# A nanobody against the helical face of a bacterial ABM domain

The surface covered by this nanobody lay on the helices of a bacterial ABM domain-containing protein. It mixed charged and polar side chains with small glycine and alanine residues, which leave a helix backbone relatively exposed.

Target sequence: MMIITVFRSRLRPGVEPEYQRVARQMSELVRHMGGFVDEKRFTSDDGERVTIVRFNGRENHRAWAEHPDHVGAQQRGRAEFYSWYDISVAEETYGRRFESSLS

Starting nanobody (VHH): EVQLVESGGGLVQPGGSLRLSCAASGRTISTLSVAWFRQAPGQEREFVAGIQGFGGTTLYADSVRGRFTNSRDNSKNTLYLQMNSLRAEDTAVYYCAASTFLLLRLLGRPGSYDYWGQGTLVTVSS

Computed backbone of the complex, before any changes:
């Protein structure tokens, strides 16, 4: 069962270099978690950031959500990096992938 | 800039206890990953105990687990190391170290830390 996390956020002014360093550390950590599928990061035209992470299985997602390094990084984010964030966690009900053969 | 000042070292007999203090300034200690390291003559610095910034997860070296307790007092901006059941091999200069947030796997590495205290000598005479 695929668990999808959508993390929307906006950074405070002046923190981007240190935020990126921490974000890279978290990305490296999460890719080694059991059940990790993938992670994608996006930035909108107005500067809002979205990270989408997919895990296979509720227990695997819970292990990441409760991982001490991840919890600590989130607390730092609230204290020092984010103006705001919004986390949504959902179970996938349907998924389909298309790739063009012309690529 | 973070400054760290250790205190509480001294001479103690085997089986005794001692509490080290590390007063931090420049940043709130709860936002720092902090650790105690020790160095005996002729030896490399050895990790003793550490507390991860923000989340507060604590790690101990196997050699001190169950005998030493690492803690923070946020109101005094101070890190403590309570050392019980001291042994001759605990004799060393003890250093307080700090950095911004560190992953747990980095907490025991001296090279991860940006700020260091002057050290305080603990002698366990046998």
């Amino acid at each position: 069962m695929m668990i999808i996390t959508v993390f929307r956020s906006r950074l405070r002014p002046g923190v981007e270099p240190e935020y990126q360093r921490v974000a890279r550390q978290m990305s490296e950590l999460v890719r080694h978690m059991g059940g990790f599928v993938d992670e994608k990061r996006f930035t909108s035209d107005d500067g809002e950031r979205v990270t989408i992470v997919r895990f296979n299985g509720r227990e695997n997602h819970r292990a990441w959500a409760e991982h001490p390094d991840h919890v600590g990084a989130q607390q730092r984010g609230r204290a020092e990096f984010y103006s705001w964030y919004d986390i949504s966690v959902a179970e996938e009900t349907y998924g389909r992938r298309f790739e063009s053969s012309l690529s | 800039e973070v400054q760290l000042v250790e205190s509480g070292g001294g001479l103690v007999q085997p089986g005794g206890s001692l509490r080290l203090s590390c007063a931090a300034s420049g940043r709130t200690i709860s936002t720092l990953s902090v650790a105690w390291f020790r160095q005996a003559p002729g030896q490399e610095r050895e990790f003793v105990a550490g507390i991860q910034g923000f989340g507060g997860t604590t790690l101990y070296a196997d050699s001190v687990r169950g005998r030493f307790t690492n803690s923070r007092d946020n109101s005094k901006n101070t890190l403590y190391l309570q050392m019980n059941s001291l042994r001759a091999e605990d004799t060393a200069v003890y250093y307080c170290a700090a950095s911004t947030f560190l992953l747990l796997r980095l907490l025991g590495r001296p090279g991860s830390y940006d700020y260091w205290g002057q050290g305080t000598l603990v002698t366990v005479s046998s």

All structures and outcomes described here were predicted by computation, and none was measured in an experiment. Residues were numbered sequentially along each chain, without an antibody numbering scheme.

At the start, the binder's R27, in CDR1, formed a salt bridge with target E80. In CDR2, Q52 hydrogen-bonded to target D69, and F54 rested against target Q75, R76 and E80. In CDR3, F101 covered target D69, G72, A73 and R76, while L103 lay against target Q25 and D69. The binder's L104 touched target P68 and D69 and made a backbone hydrogen bond to the latter.

Each candidate was made from the template, meaning the best design so far, and was compared with it.

## The CDR2 loop and its neighbors

The first candidate carried Q52L in CDR2, and the predicted effect was strongly negative. Glutamine had offered its amide to target D69, whereas leucine, although similar in size, has no side-chain hydrogen-bond donor. The model could no longer place the binder reliably, plausibly because the aspartate had lost a polar partner.

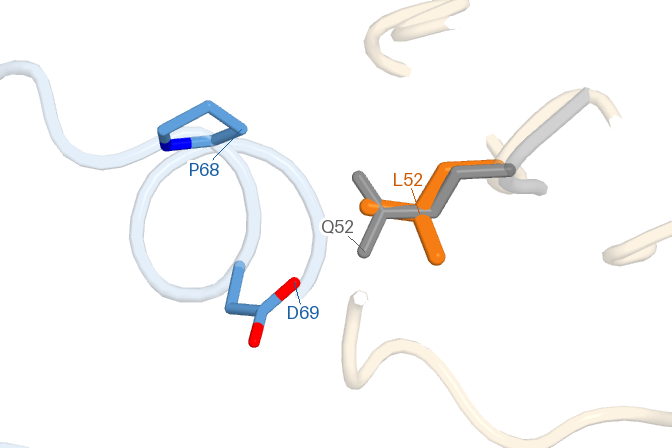
Q52L is shown near target P68 and D69, with the old side chain in gray, the new one in orange and the target's residues in blue. Only one of the repeated predictions is pictured each time, with dashes for its possible hydrogen bonds; the text follows the consensus of the predictions, so the two can differ.

Q52M, at the same position, also underperformed badly in silico. Methionine is unbranched and more adaptable than leucine, but it could not replace the amide that bonded to target D69, and no dependable binding geometry emerged. This suggested that flexibility was no substitute for polarity here.

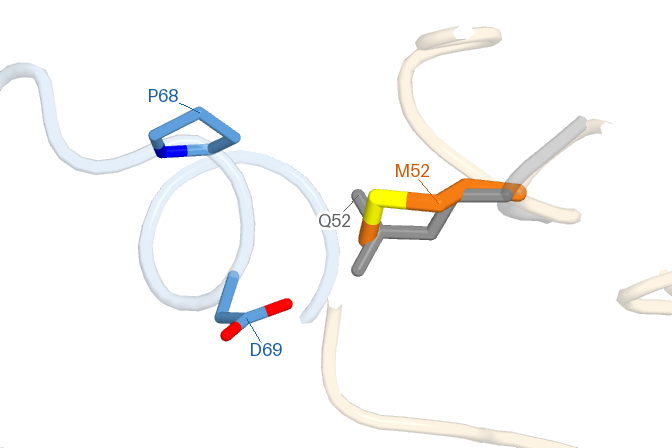
Q52M is shown beside target P68 and D69.

G55D in CDR2 and L103F in CDR3 together made the nanobody far less likely to bind, by the model. G55 had only grazed target G72 and Q75, while L103 had leaned on target Q25 and D69. A new charge or a rigid ring might have been hard to accommodate, but the complex was too uncertain to show which mattered.

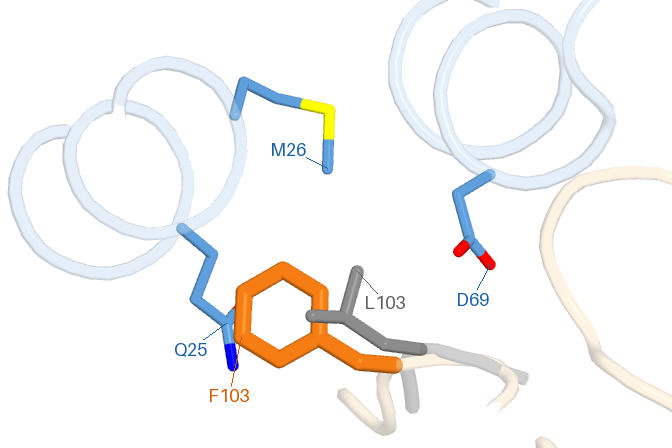
L103F is shown with target Q25, M26 and D69, with the candidate laid onto the template's pose.

The pairing of R27M in CDR1 with F54Y in CDR2 was heavily disfavored by the calculation. Methionine removed the charge needed for the salt bridge with target E80, and tyrosine added a hydroxyl to the ring that had lain against target Q75, R76 and E80. No reliable pose remained, and the two effects could not be separated.

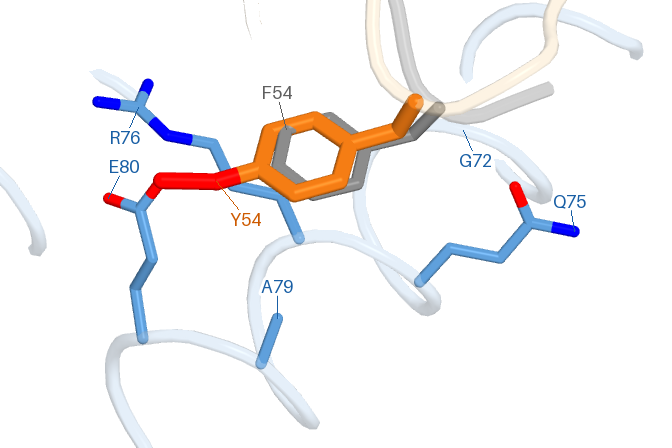
F54Y is shown among target G72, Q75, R76, A79 and E80.

F54H alone was expected to reduce affinity. The smaller, more polar ring left target Q75, R76 and E80, instead touching target G72 and hydrogen-bonding to D69.

CDR3 changed its contacts too. The binder's T100 gained a hydrogen bond to target E18 and a backbone hydrogen bond to target R76. Binder F101 exchanged target D69 and G72 for V22, and binder L104 lost target P68. The new hydrogen bonds apparently did not repay the lost packing, and the starting design remained the template.

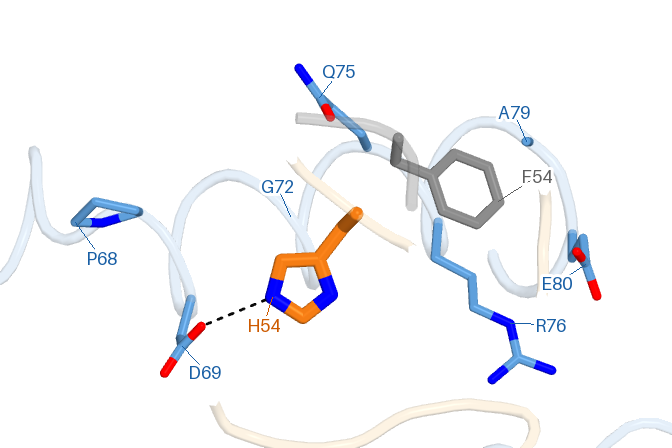
F54H is shown with target residues including D69, G72, Q75, R76 and E80.

## The helix face around target G72 and R76

The next candidate combined F54W in CDR2 with F101W in CDR3, and it outperformed the template in silico. W54 kept the contacts with target Q75, R76 and E80 and extended to G72 and A79. W101 still covered target G72, A73 and R76, gave up D69, reached V22 and hydrogen-bonded to Q25. Binder L104 stopped packing against target D69 but kept its backbone hydrogen bond.

Tryptophan offers a broader flat surface than phenylalanine, along with a ring NH that can donate a hydrogen bond. The small target residues G72, A73 and A79 probably left room for such rings, with the long side chain of R76 supporting both. Neither mutation was tested alone, so the credit belonged to the pair, and both entered the template.

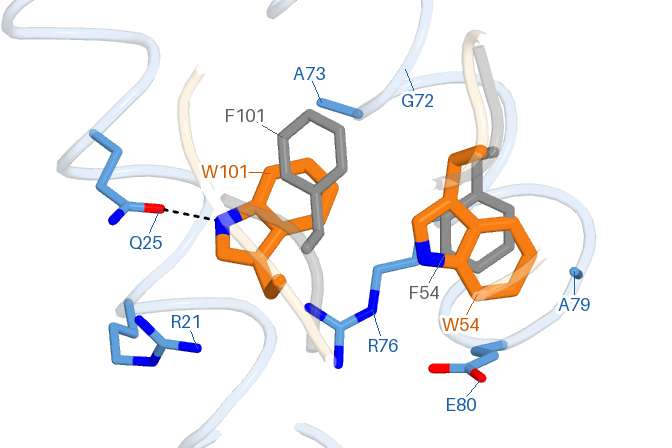
F54W and F101W are shown with target R21, Q25, G72, A73, R76, A79 and E80.

## CDR2 and CDR3 along the helix bearing target D69

On this new template, L104K in CDR3 had a large negative predicted effect. The backbone hydrogen bond to target D69 survived, but the contact with target P68 disappeared. Proline presents a nonpolar ring that suits a branched hydrocarbon, and lysine seemed a poor replacement, gaining no salt bridge despite the nearby aspartate.

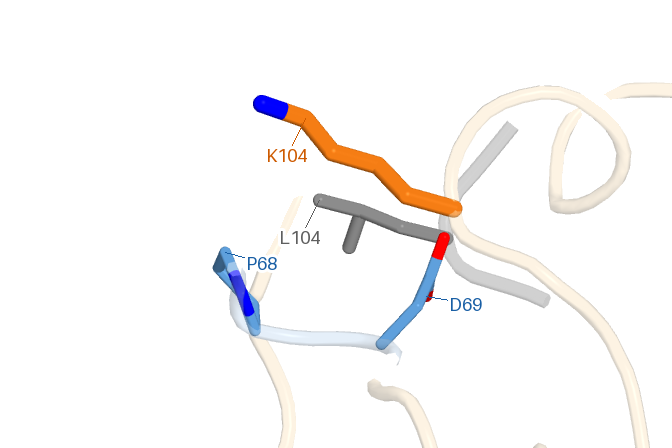
L104K is shown next to target P68 and D69.

Q52V with W54E, both in CDR2, was expected to reduce affinity sharply. Valine could not reproduce the hydrogen bond to target D69, and glutamate replaced a broad ring with a negative charge where target E80 had been a neighbor. Either change could have explained why the model found no convincing placement.

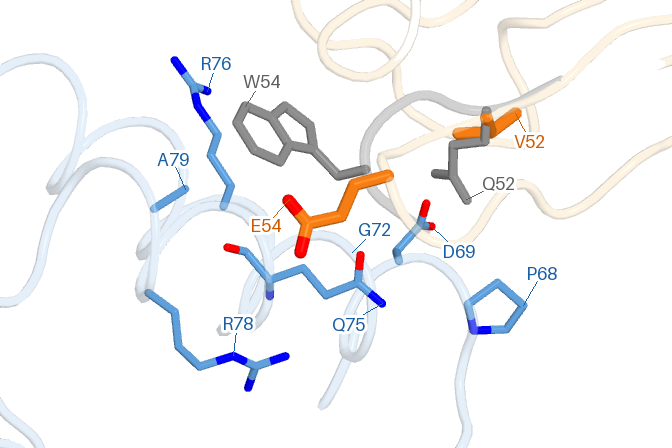
Q52V and W54E are laid onto the template's pose, near target residues including D69, G72, Q75, R76 and A79.

The calculation strongly disfavored L103F combined with L104T. These adjacent CDR3 leucines had together spanned target Q25, P68 and D69. One became larger and aromatic, the other smaller and more polar, which may have spoiled the fit, although the resulting complex was too uncertain to confirm this.

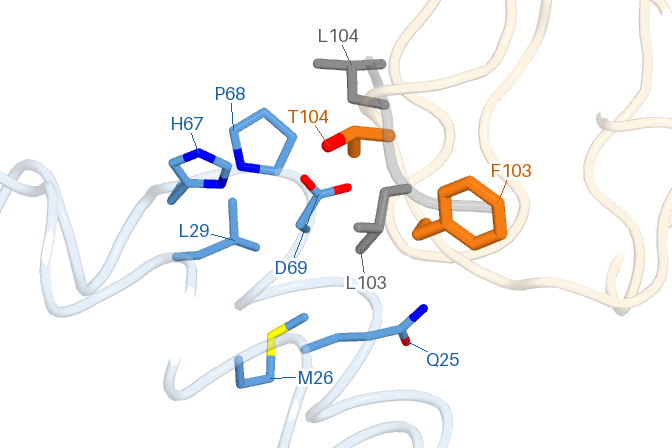
L103F and L104T are laid onto the template's pose, beside target Q25, M26, L29, H67, P68 and D69.

A candidate bearing Q52S and W54F underperformed by a wide margin in silico, with no trustworthy pose. Serine can form hydrogen bonds but may have been too short to reach target D69. Phenylalanine at 54 had supported a defined interface in the starting design, which cast suspicion on the serine without isolating it, since position 101 had also changed since then.

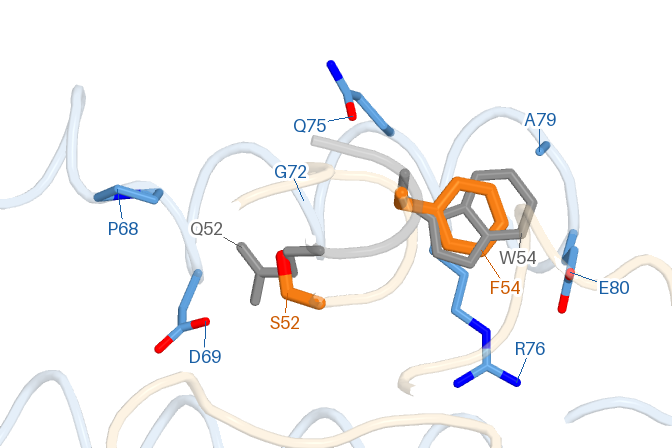
Q52S and W54F are shown with target residues including D69, G72, Q75, R76 and E80.

With L103Q alone, binding became much less likely, by the model. The leucine had rested against target Q25 and D69, and with glutamine the binder had no well-defined position. Polar residues have hydrocarbon portions too, and these may have been what the leucine used. A polar neighborhood did not necessarily call for a polar side chain.

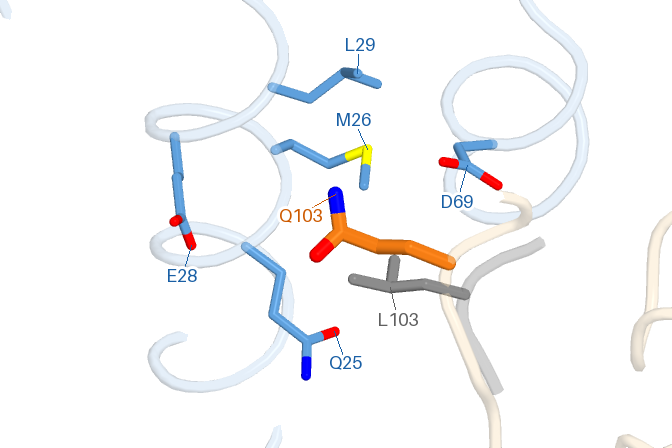
L103Q is shown among target Q25, M26, E28, L29 and D69.

For W54V, the predicted effect was severely negative. Tryptophan had stretched along the target helix from G72 to E80, a distance that a short, branched valine could hardly cover. The model failed to settle on a complex, suggesting that position 54 needed a broad surface as well as hydrophobicity.

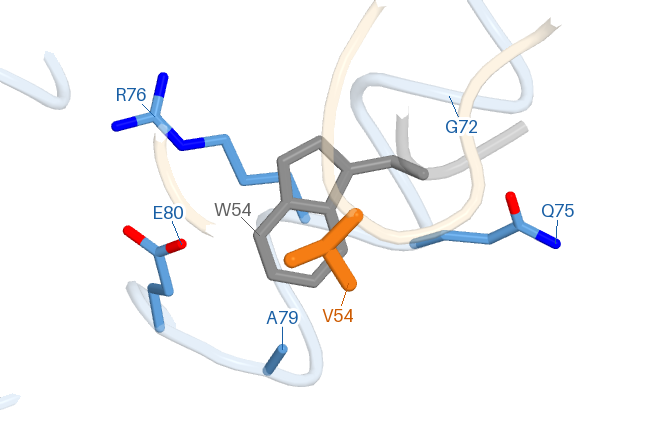
W54V is shown against target G72, Q75, R76, A79 and E80.

G55D in CDR2, this time with L102F in CDR3, was strongly disfavored by the calculation. Both original residues had made only glancing contact, G55 with target G72 and Q75, and L102 with target D69. Those light contacts did not explain why the pose became unreliable. Both candidates containing G55D fared poorly, but each also carried another mutation.

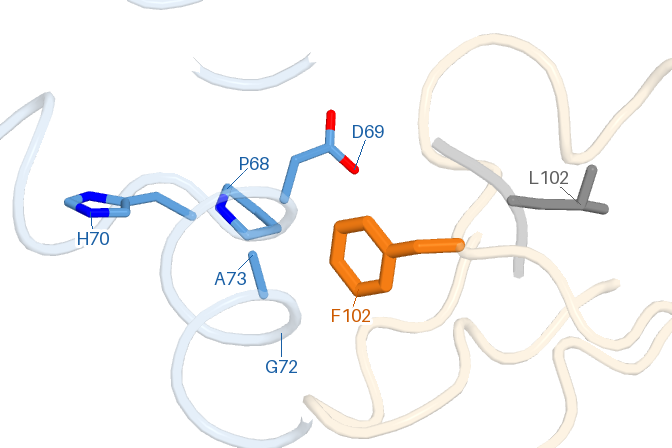
L102F is laid onto the template's pose, near target P68, D69, H70, G72 and A73.

## The stretch from target P68 to Q75 and its surroundings

L104Q was expected to reduce affinity greatly. Like lysine, glutamine preserved the backbone hydrogen bond to target D69 and lost the contact with target P68. Because glutamine is neutral, lost nonpolar packing was a more consistent explanation than charge.

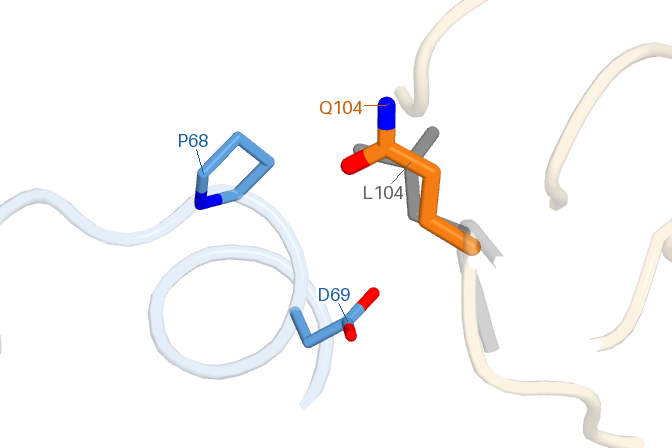
L104Q is shown beside target P68 and D69.

Combining W54R in CDR2 with L103N in CDR3 left the nanobody far less likely to bind, by the model. Arginine put a positive charge where the ring had met target R76, and asparagine put a short amide where leucine had met target Q25 and D69. No credible pose was obtained, so repulsion and lost packing remained conjectures.

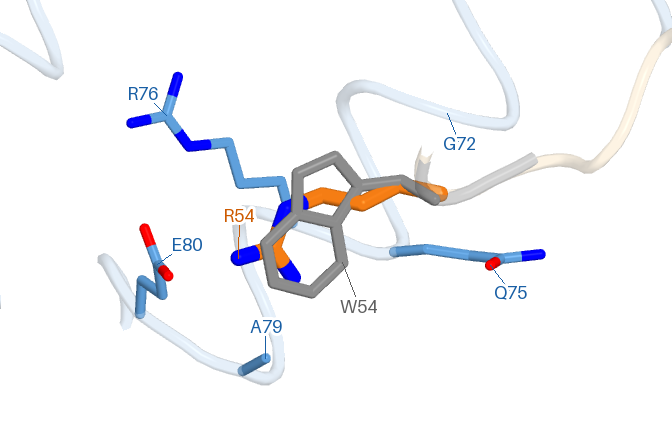
W54R is laid onto the template's pose, with target G72, Q75, R76, A79 and E80.

The L104R candidate greatly underperformed the template in silico. Again the backbone bond to target D69 persisted while the contact with P68 was lost. Elsewhere, binder T100 gained a hydrogen bond to target R21, and binder W54 lost contact with target Q75. The added polar contact was apparently not enough to compensate.

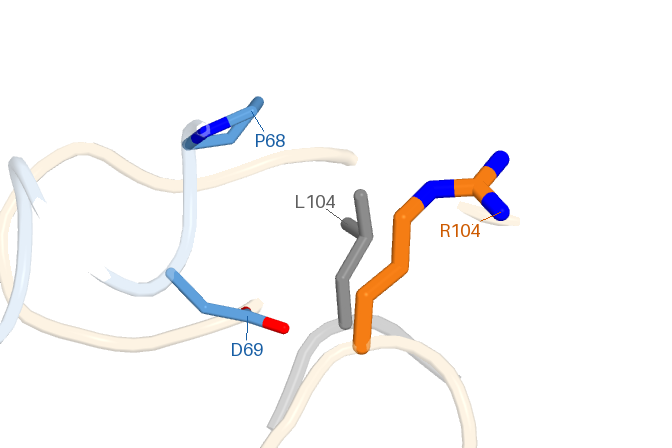
L104R is shown near target P68 and D69.

L104F had a negative predicted effect, though a milder one than lysine, glutamine or arginine at this position. Phenylalanine likewise kept the backbone bond to target D69 and lost P68, so the contacts did not account for the difference. Its nonpolar character may have softened the loss, while leucine's shape still fitted better.

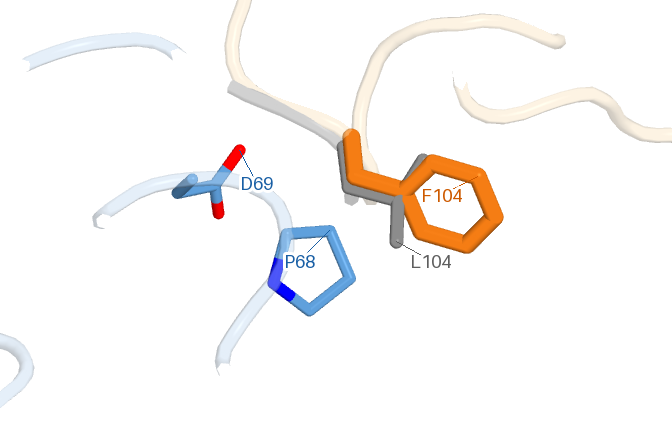
L104F is shown with target P68 and D69.

G55A in CDR2 was favored by the calculation. Where glycine had merely brushed target G72 and Q75, alanine made a backbone hydrogen bond to Q75. A methyl group cannot form that bond itself, but it restricts backbone freedom and may have held the loop in a suitable shape. The mutation was kept in the template.

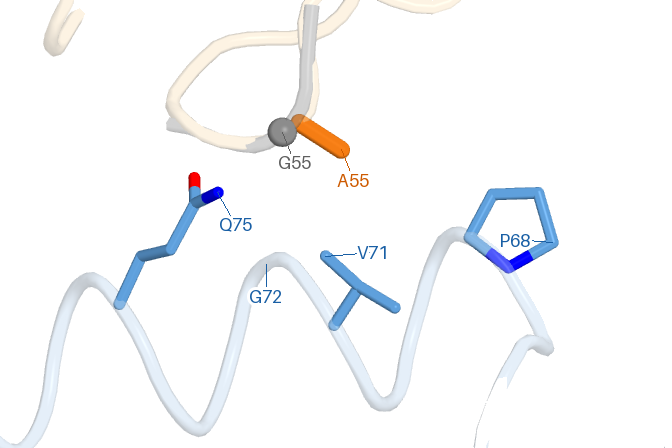
G55A is shown near target P68, V71, G72 and Q75.

## The interface as a whole

The best design overall carried F54W, G55A and F101W. It far outperformed the starting nanobody in silico, and its interface was predicted with confidence.

Final nanobody: EVQLVESGGGLVQPGGSLRLSCAASGRTISTLSVAWFRQAPGQEREFVAGIQGWAGTTLYADSVRGRFTNSRDNSKNTLYLQMNSLRAEDTAVYYCAASTWLLLRLLGRPGSYDYWGQGTLVTVSS

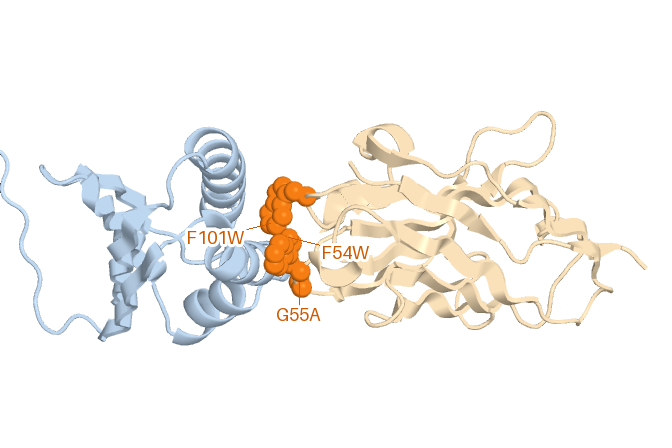
The whole final complex is shown with the target in pale blue, the binder in pale orange and the side chains that differ from the start as orange spheres.

Against this target, the predictions favored broad aromatic rings at binder positions 54 and 101. As a pair, tryptophans covered the helix around target G72 and R76, with W101 also reaching target V22 and hydrogen-bonding to Q25. Next door at 55, alanine was preferred to glycine. Around target D69, the favored arrangement was glutamine at binder position 52 for hydrogen bonding, leucine at 103 against target Q25, and leucine at 104 against target P68. Binder R27 retained its salt bridge with target E80, although it also sat near the like charge of target R76 and was never tested alone.

The predictions argued against nonpolar replacements at 52, valine or histidine at 54, glutamine at 103, and polar, charged or aromatic side chains at 104. Aspartate at 55 and charged residues at 54 were suspect too, though seen only alongside other mutations. Overall, the model favored new hydrogen bonds when the packing along the target helix, from P68 to E80, was largely preserved.